# Designing an antibody against an acidic, tyrosine-bearing helix on an HPt domain

On one helix of this target, a tyrosine sits with an aspartate right beside it and another three positions earlier, offering a binder an aromatic ring framed by negative charge. The target is an HPt domain-containing protein from Mucispirillum, and the sequence used here may be only one domain of it. The binder is an antibody Fv, a heavy-chain and a light-chain variable domain.

Target: MKVDMETLAKSTGISNIEQLKGFVNDFFTICSKDLARIPQVIEKGDNEALIRHSHNIYGAAYRLRLEDIKQAAACLVRAANNMETEKYDKLYDELAEVFTTSSLDYKETA

Starting design: VH: QVQLVQSGAELKKPGSSVKVSCKASGYTSTLKGANWVKQAPGQGLEWIGRIDTRTGKTHYNQDFKDKATLTVDKSTNTAYMELSSLRSEDTAVYYCARWRGYYLFDWGQGTLVTVSS VL: DIQMTQSPSTLSASVGDRVTITCKASENVDDDLSWYQQKPGKAPKLLIYGAIILRTGVPSRFSGSGSGTDFTLTISSLQPDDFATYYCGQSENTEITFGQGTKVEVK

Backbone model:
Amino acid sequence: MKVDMETLAKSTGISNIEQLKGFVNDFFTICSKDLARIPQVIEKGDNEALIRHSHNIYGAAYRLRLEDIKQAAACLVRAANNMETEKYDKLYDELAEVFTTSSLDYKETA
Amino acid sequence: QVQLVQSGAELKKPGSSVKVSCKASGYTSTLKGANWVKQAPGQGLEWIGRIDTRTGKTHYNQDFKDKATLTVDKSTNTAYMELSSLRSEDTAVYYCARWRGYYLFDWGQGTLVTVSS
Amino acid sequence: DIQMTQSPSTLSASVGDRVTITCKASENVDDDLSWYQQKPGKAPKLLIYGAIILRTGVPSRFSGSGSGTDFTLTISSLQPDDFATYYCGQSENTEITFGQGTKVEVK
Repeated sequence: MKVDMETLAKSTGISNIEQLKGFVNDFFTICSKDLARIPQVIEKGDNEALIRHSHNIYGAAYRLRLEDIKQAAACLVRAANNMETEKYDKLYDELAEVFTTSSLDYKETA
Repeated sequence: QVQLVQSGAELKKPGSSVKVSCKASGYTSTLKGANWVKQAPGQGLEWIGRIDTRTGKTHYNQDFKDKATLTVDKSTNTAYMELSSLRSEDTAVYYCARWRGYYLFDWGQGTLVTVSS
Repeated sequence: DIQMTQSPSTLSASVGDRVTITCKASENVDDDLSWYQQKPGKAPKLLIYGAIILRTGVPSRFSGSGSGTDFTLTISSLQPDDFATYYCGQSENTEITFGQGTKVEVK
């Protein structure tokens, strides 16, 4: 997704652009650690950890109105809550794609 | 587990072009991100670029922007790299690799391209 | 471009040795660092991602450490299967860059 500071300022209600940039930077830095853990926890069958890491990304994306990331994370959280293990790899790949492309696009434009 | 199978070795003359394929198997969804890496004989790894197969968006190493063209065929789950205006320094093994959360989790077996007169 | 510098370029070691390979980034890459193993005639194989996370199936004698600019790959007790070339790679920016490689060879 495109991370446009003007659009995010409007949707979040955060008018201080420097502060908003700080929150977006922190989101990508912190949540990239959760994203990195997910392949391992899927392979180990640690469903509790899968829920925790995917929910952390979901909650942070929700608060920052990062809608495409939020939606991809929500799909993985829902699948994990329902124990739909056959969906995990595909839903992770969708989350990882939108997260990484958004992060790199943001860094290019910042 | 995803398996990436590349097209076979190529022997080319200077000035010609080559198109290397990379097909994902054992994974039923569309190949999401394909990266290409060059390894010249006895040398290290050099990233060429990547293509996002969902959007067709490409990112190139500046050193390869006039050398390589990345494409994808979603219907066959196959990524392609075309190298143009081949020169002897293009002689290398070329790998495709699957992008997954910032990391190259799965690699093809490599395709040797030899450029000689 | 972020440059990755590995040290040493070549390392002679014996089975049972503790092996340490370092990778230094020219600028902060947070923990977006990976380690790859490559044997002659074979594709690189991802060992470690996120600086410290072992890929499933990688032996526990391998470990990664570091963040920011300074990273280390450690093999606690070298085995015959570990003689190979090792590369670090970073993906913090749009481009991926690799270290020049470290060849671990029989002493």

Residues are numbered sequentially along each chain shown, not by an antibody scheme. The structures and the outcomes below all came from computation; nobody measured binding.

The tyrosine is target Y92, and its acidic neighbors are D89 and D93. In the starting model, heavy-chain R100 packed on Y92 and formed salt bridges with both aspartates. Heavy-chain W99, Y102 and F105 covered a greasier area around target P39, F99, T100 and L104. The light chain sat across target A36, R37, Q40 and E43, and reached K107. Each candidate below altered the working design, meaning the best design so far.

1. The first candidate combined three mutations: heavy-chain R100W, light-chain D32N and light-chain L54V. Together they were computed to be strongly unfavorable, so the working design stayed as it was. Before the change, R100 held D89 and D93 and lay against Y92, L54 made a backbone hydrogen bond to target Q40, and D32 only grazed target S32. The model gave no reliable placement for the new residues, so their contacts could not be compared. Losing a positive charge in front of two aspartates may have contributed, but three mutations arrived at once.

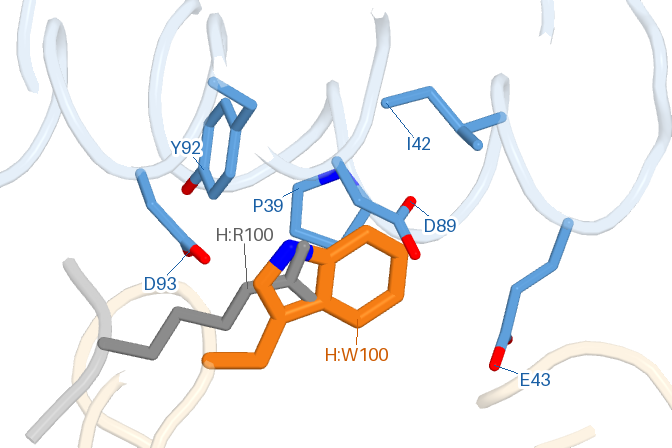
Heavy-chain R100W, with the old side chain in gray, the new one in orange and target residues, including D89, Y92 and D93, in blue. The close-ups each come from a single predicted structure, whose polar contacts are dashed; the discussion ignores those that don't recur across predictions.

2. Heavy-chain R100Q was tested alone. It was computed to be strongly unfavorable, and R100 was kept. The arginine had been bridging D89 and D93 while resting on Y92; the glutamine, again, had no dependable modelled position. Because nothing else changed, the predicted loss belongs to this position. Glutamine is polar but uncharged, so it could not replace the salt bridges, which is a likely reason for the drop.

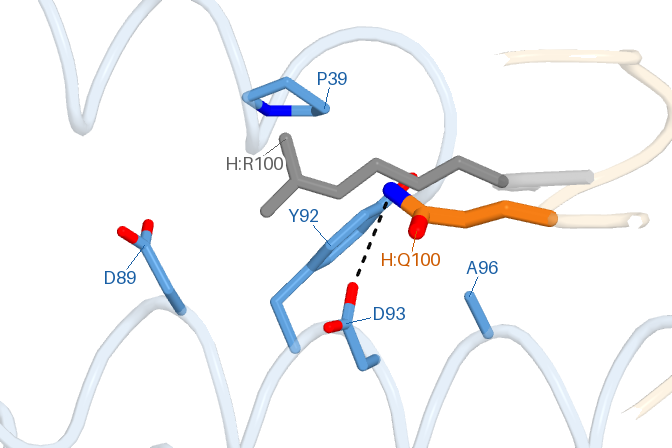
Heavy-chain R100Q, shown with target D89, Y92, D93, P39 and A96.

3. Next came light-chain E92Y, a single mutation in CDR-L3. It was computed to be favorable and joined the working design. The glutamate had paired its charge with target K107 and also made a backbone hydrogen bond to it. The tyrosine kept the backbone bond and exchanged the salt bridge for packing of its ring on K107. Elsewhere, heavy-chain K32 no longer packed on target E97. An aromatic ring can rest well against a lysine's long side chain, which may have outweighed the lost charge pair.

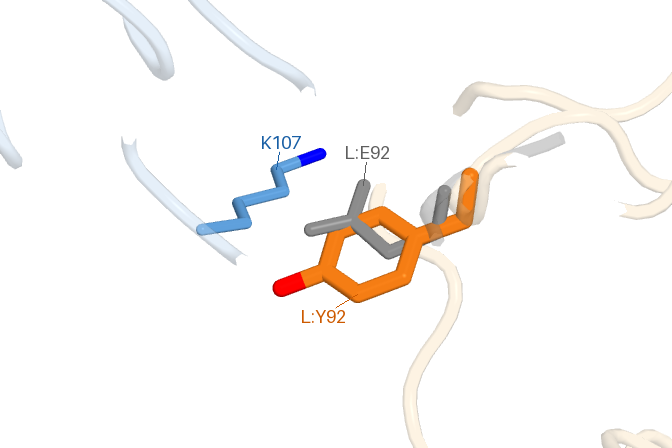
Light-chain E92Y beside target K107.

4. This candidate carried heavy-chain R54N, heavy-chain R100K and light-chain I52N. The set was computed to be unfavorable and was dropped. R54 had bridged target E94 and E97, whereas N54 made only slight contact with E97. K100 still packed on Y92 and bridged D93, but its link to D89 was gone. N52 gained a hydrogen bond to target R37, and heavy-chain F105 stopped packing on P39. Weaker charge pairing with the acidic residues probably mattered, though the share of each mutation is unknown.

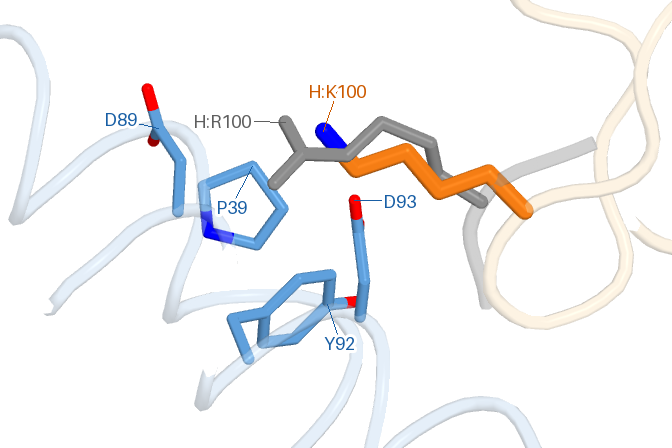
Heavy-chain R100K, shown with target D89, Y92, D93 and P39.

5. Heavy-chain Y102F and light-chain T94Q were introduced together. The pair was computed to be favorable, and both were carried forward. Y102 had packed on F99 and T100 and hydrogen-bonded to S103; F102 gave up that bond but packed on L35, F99, T100, S103 and L104. T94 had hydrogen-bonded to target E108, while Q94 bonded to the backbone of L104 and to D105, and packed on L104. Removing a hydroxyl from a largely nonpolar patch may have helped, but the two effects were not separated.

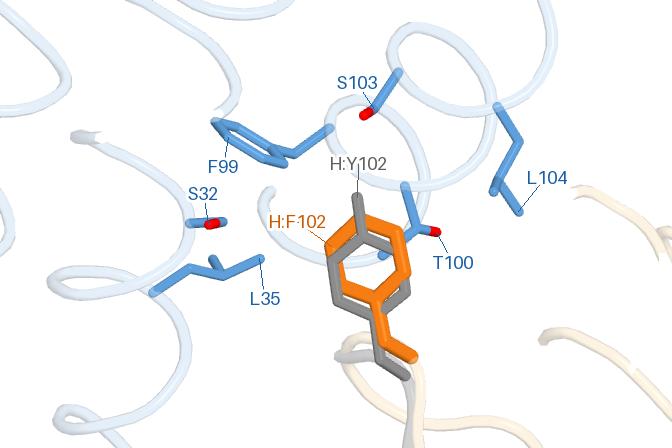
Heavy-chain Y102F among target L35, F99, T100, S103, L104 and S32.

6. Heavy-chain R54V, heavy-chain K57D and light-chain Q94V made up the next candidate. Its computed effect was unfavorable, and the working design did not change. V54 only brushed E97, on which R54 had packed. K57 had formed a salt bridge with target D105, but D57 held no consistent contact. V94 packed on L104 and E108 without the hydrogen bonds Q94 had made. Between them, the mutations removed two polar links to D105, a plausible cause that cannot be pinned on one residue.

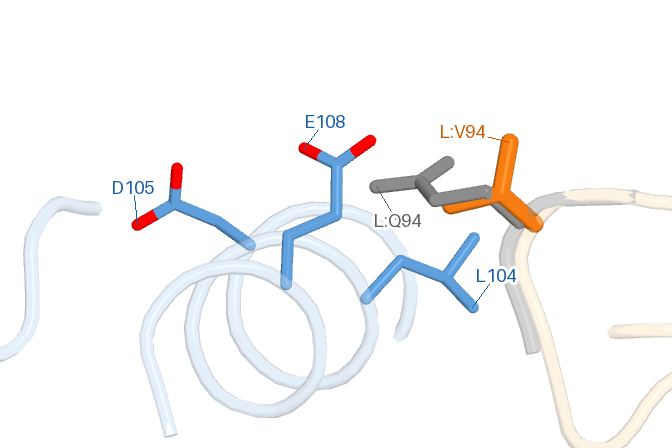
Light-chain Q94V near target L104, D105 and E108.

7. Three mutations followed: heavy-chain L31F, light-chain D31T and light-chain N93T. The combination was computed to be favorable, and all three entered the working design. The contacts do not explain why. Heavy-chain position 31 touched nothing consistently before or after, and light-chain position 93 stayed at the edge of L104. Light-chain D31 lost its salt bridge with target K33, leaving T31 in marginal contact, and Q94 lost its bond to the L104 backbone.

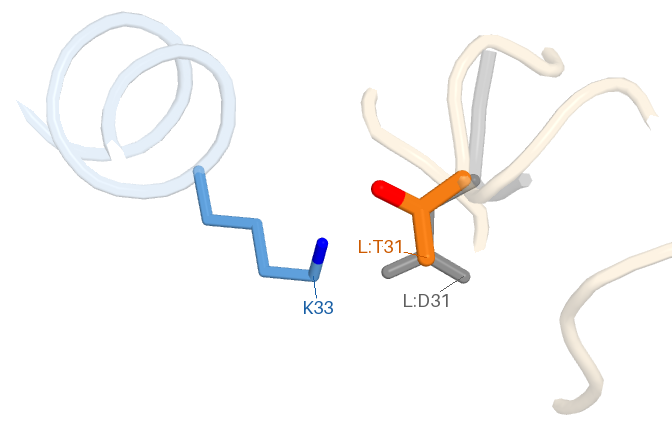
Light-chain D31T beside target K33.

8. Heavy-chain R54S, G56D and K57R were altered as a group in CDR-H2. The result was computed to be neutral, so none was kept. S54 replaced the arginine's salt bridge with E97 by a backbone hydrogen bond to the same residue. Position 56 had no steady contact with either residue. R57 preserved the salt bridge with D105, as might be expected when one positively charged side chain replaces another.

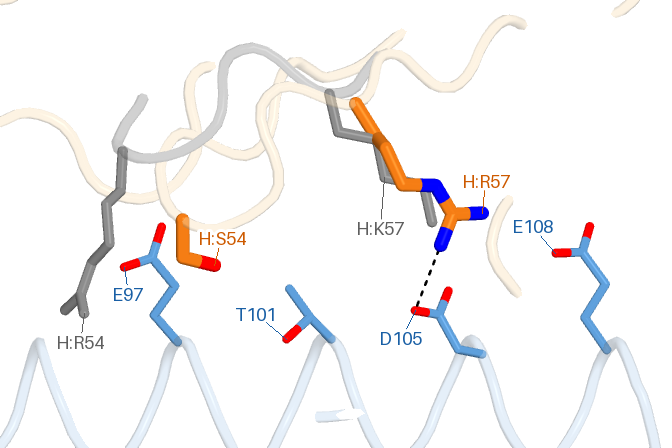
Heavy-chain R54S and K57R, with the old binder laid onto the new pose, near target E97, T101, D105 and E108.

9. Heavy-chain R54Y stood alone. It too was computed to be neutral, and R54 remained. The arginine's salt bridge with E97 gave way to a backbone hydrogen bond and packing of the tyrosine ring on that same glutamate. These new contacts may have made up for the lost charge pair. As a single mutation, it indicates that arginine was not strictly required here in the model.

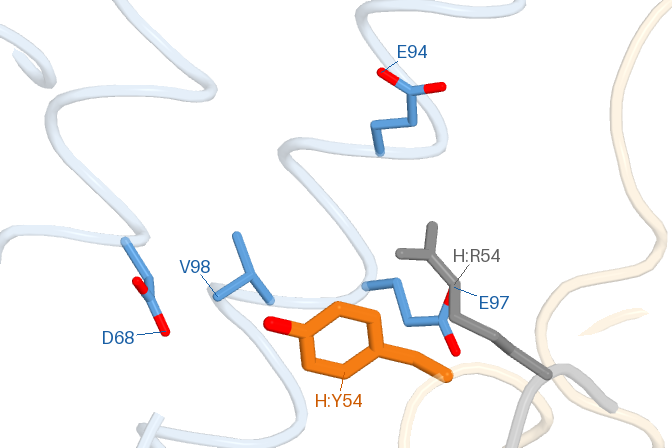
Heavy-chain R54Y, shown with target E94, E97, D68 and V98.

10. The next pair was heavy-chain T55N and K57R. No meaningful change was computed, making the pair neutral, and neither was adopted. Position 55 had no steady target contact with threonine or asparagine. R57 again held D105 through a salt bridge, and the unchanged R54 now also packed on E97. Swapping lysine for arginine conserved the charge, which fits the flat result.

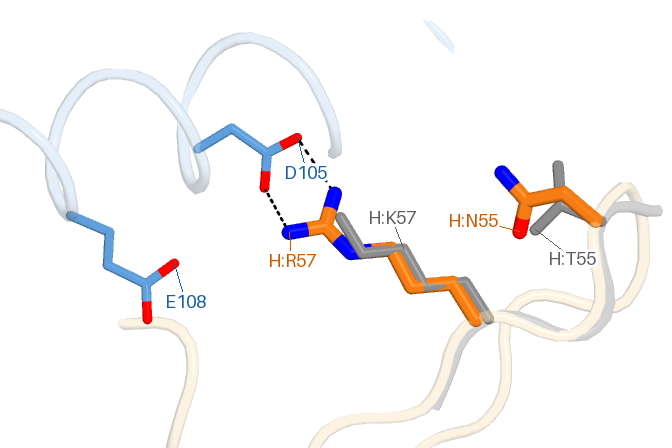
Heavy-chain K57R and T55N near target D105 and E108.

11. Heavy-chain G101F, light-chain S91A and light-chain T93I were combined. They were computed to be unfavorable, and the working design was retained. G101 had lightly touched L35, Y92, A96 and T100; F101 packed on S32, L35, A36, A96 and F99. Yet F102 lost its packing on L35 and S103, and F105 came off P39. Both light-chain residues remained in slight contact with L104, while light-chain D32 gained a hydrogen bond to S32. The bulky new ring perhaps disturbed its aromatic neighbors.

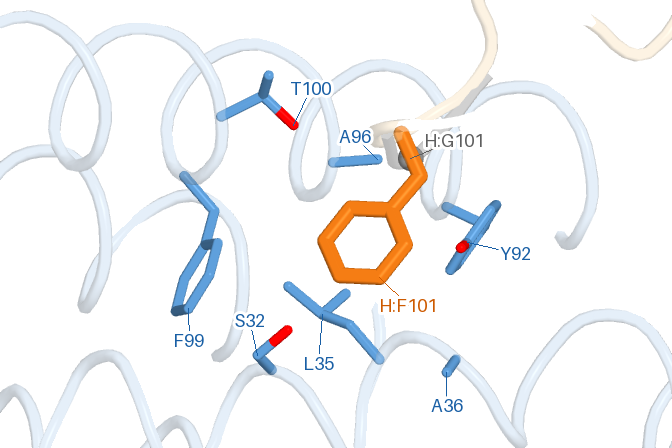
Heavy-chain G101F among target S32, L35, A36, Y92, A96, F99 and T100.

12. This candidate paired heavy-chain R98K with heavy-chain F102W. It was computed to be strongly unfavorable and went no further. K98 kept the salt bridge with D93 that R98 had made. W102 still packed on F99, T100 and S103 and reached S32, but it lost L35 and L104. Tryptophan may simply be too large for the space phenylalanine filled, though R98K cannot be cleared of blame.

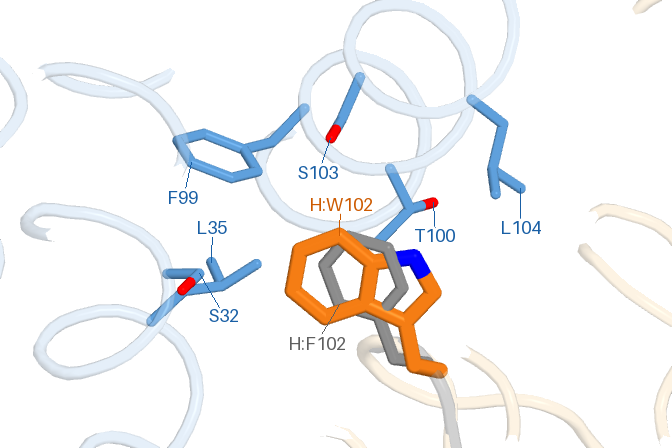
Heavy-chain F102W, shown with target S32, L35, F99, T100, S103 and L104.

13. Heavy-chain S29D was a single mutation in CDR-H1. Its effect was computed to be neutral, and S29 stayed. The serine had hardly met target K90, while the aspartate packed on it and formed a salt bridge. R54 also gained packing on E97. The contacts do not show why these additions brought no predicted benefit.

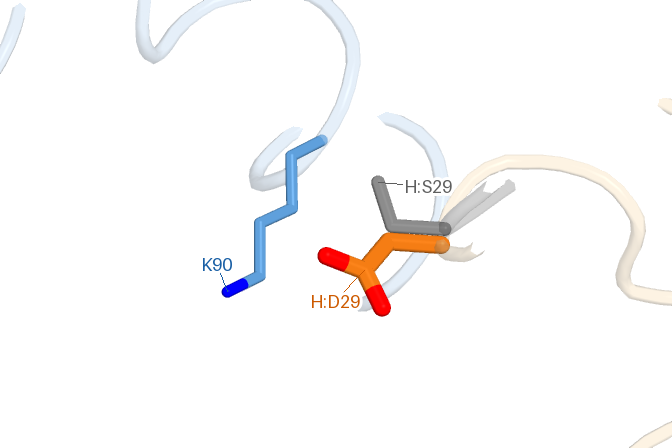
Heavy-chain S29D beside target K90.

14. Heavy-chain D52Y, heavy-chain K57R and light-chain D32H were tried together. They were computed to be favorable, and all three were carried forward. D52 had no steady contact, whereas Y52 lightly touched T101 and L104. R57 maintained the salt bridge with D105. Light-chain H32 hydrogen-bonded to S32 in place of D32's salt bridge with K107. R100 added packing on D93, while heavy-chain K32 lost its packing on E97. Removing the negative charge of D52 from a largely acidic neighborhood may have helped, but the gain belongs to the set.

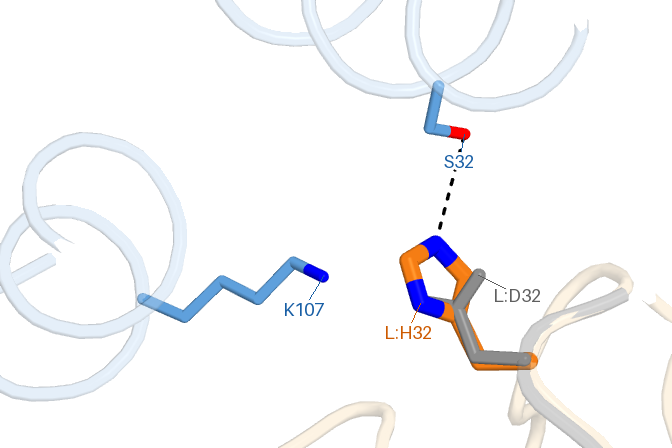
Light-chain D32H near target S32 and K107.

15. Heavy-chain Y52V, R98G and F102L formed another triple. It was computed to be unfavorable and was rejected. V52 only skimmed E97, G98 lost the salt bridge with D93, and L102 packed on just T100 and L104. Heavy-chain K32 picked up a salt bridge with D93 and light-chain D30 packed on T29, but R100's packing on D93, F105's on P39 and L54's backbone bond to Q40 all vanished. Leucine's lack of a ring may explain part of the decline.

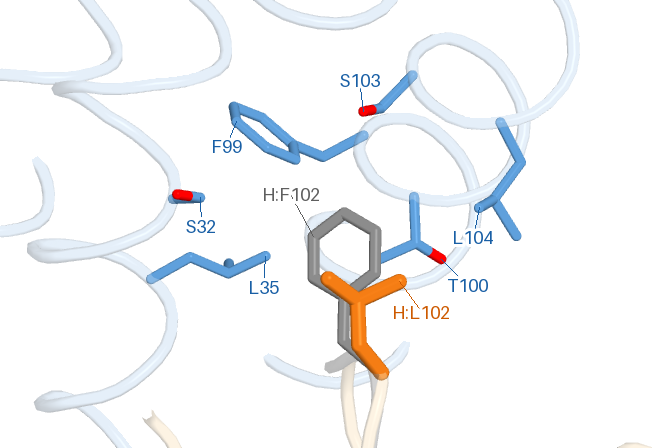
Heavy-chain F102L among target S32, L35, F99, T100, S103 and L104.

The best design overall was therefore the one that gained D52Y, K57R and light-chain D32H. Relative to the start, it was computed to be strongly favorable.

Final design: VH: QVQLVQSGAELKKPGSSVKVSCKASGYTSTFKGANWVKQAPGQGLEWIGRIYTRTGRTHYNQDFKDKATLTVDKSTNTAYMELSSLRSEDTAVYYCARWRGFYLFDWGQGTLVTVSS VL: DIQMTQSPSTLSASVGDRVTITCKASENVDTHLSWYQQKPGKAPKLLIYGAIILRTGVPSRFSGSGSGTDFTLTISSLQPDDFATYYCGQSYTQEITFGQGTKVEVK

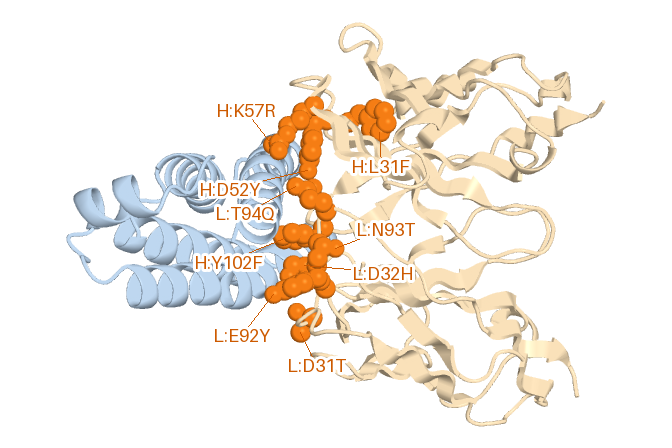
The whole final complex, with the target in pale blue, the binder in pale orange and the side chains that differ from the start as orange spheres.

What this target wants, according to the predictions, is positive charge facing its acidic helix and a well-fitted aromatic patch beside it. Heavy-chain position 100 was the clearest case: arginine was favored, glutamine alone was strongly unfavorable, and lysine appeared only in an unfavorable group. At position 57, lysine or arginine suited D105, while aspartate came with a loss. Position 98 favored arginine facing D93, though its replacements were never tested alone. Position 54 was more forgiving, since tyrosine was neutral there.

At heavy-chain position 102, the predictions favored phenylalanine; tyrosine, tryptophan and leucine all belonged to poorer combinations. Glycine next door at 101 was best left small. On the light chain, tyrosine at 92 suited K107, and a polar, hydrogen-bonding side chain such as glutamine at 94 suited D105. Histidine at 32 is a reasonable choice near S32, with less certainty because it arrived in company. The main things to avoid are losing the charge at 100, placing acids opposite D105, and crowding or shrinking the aromatic patch.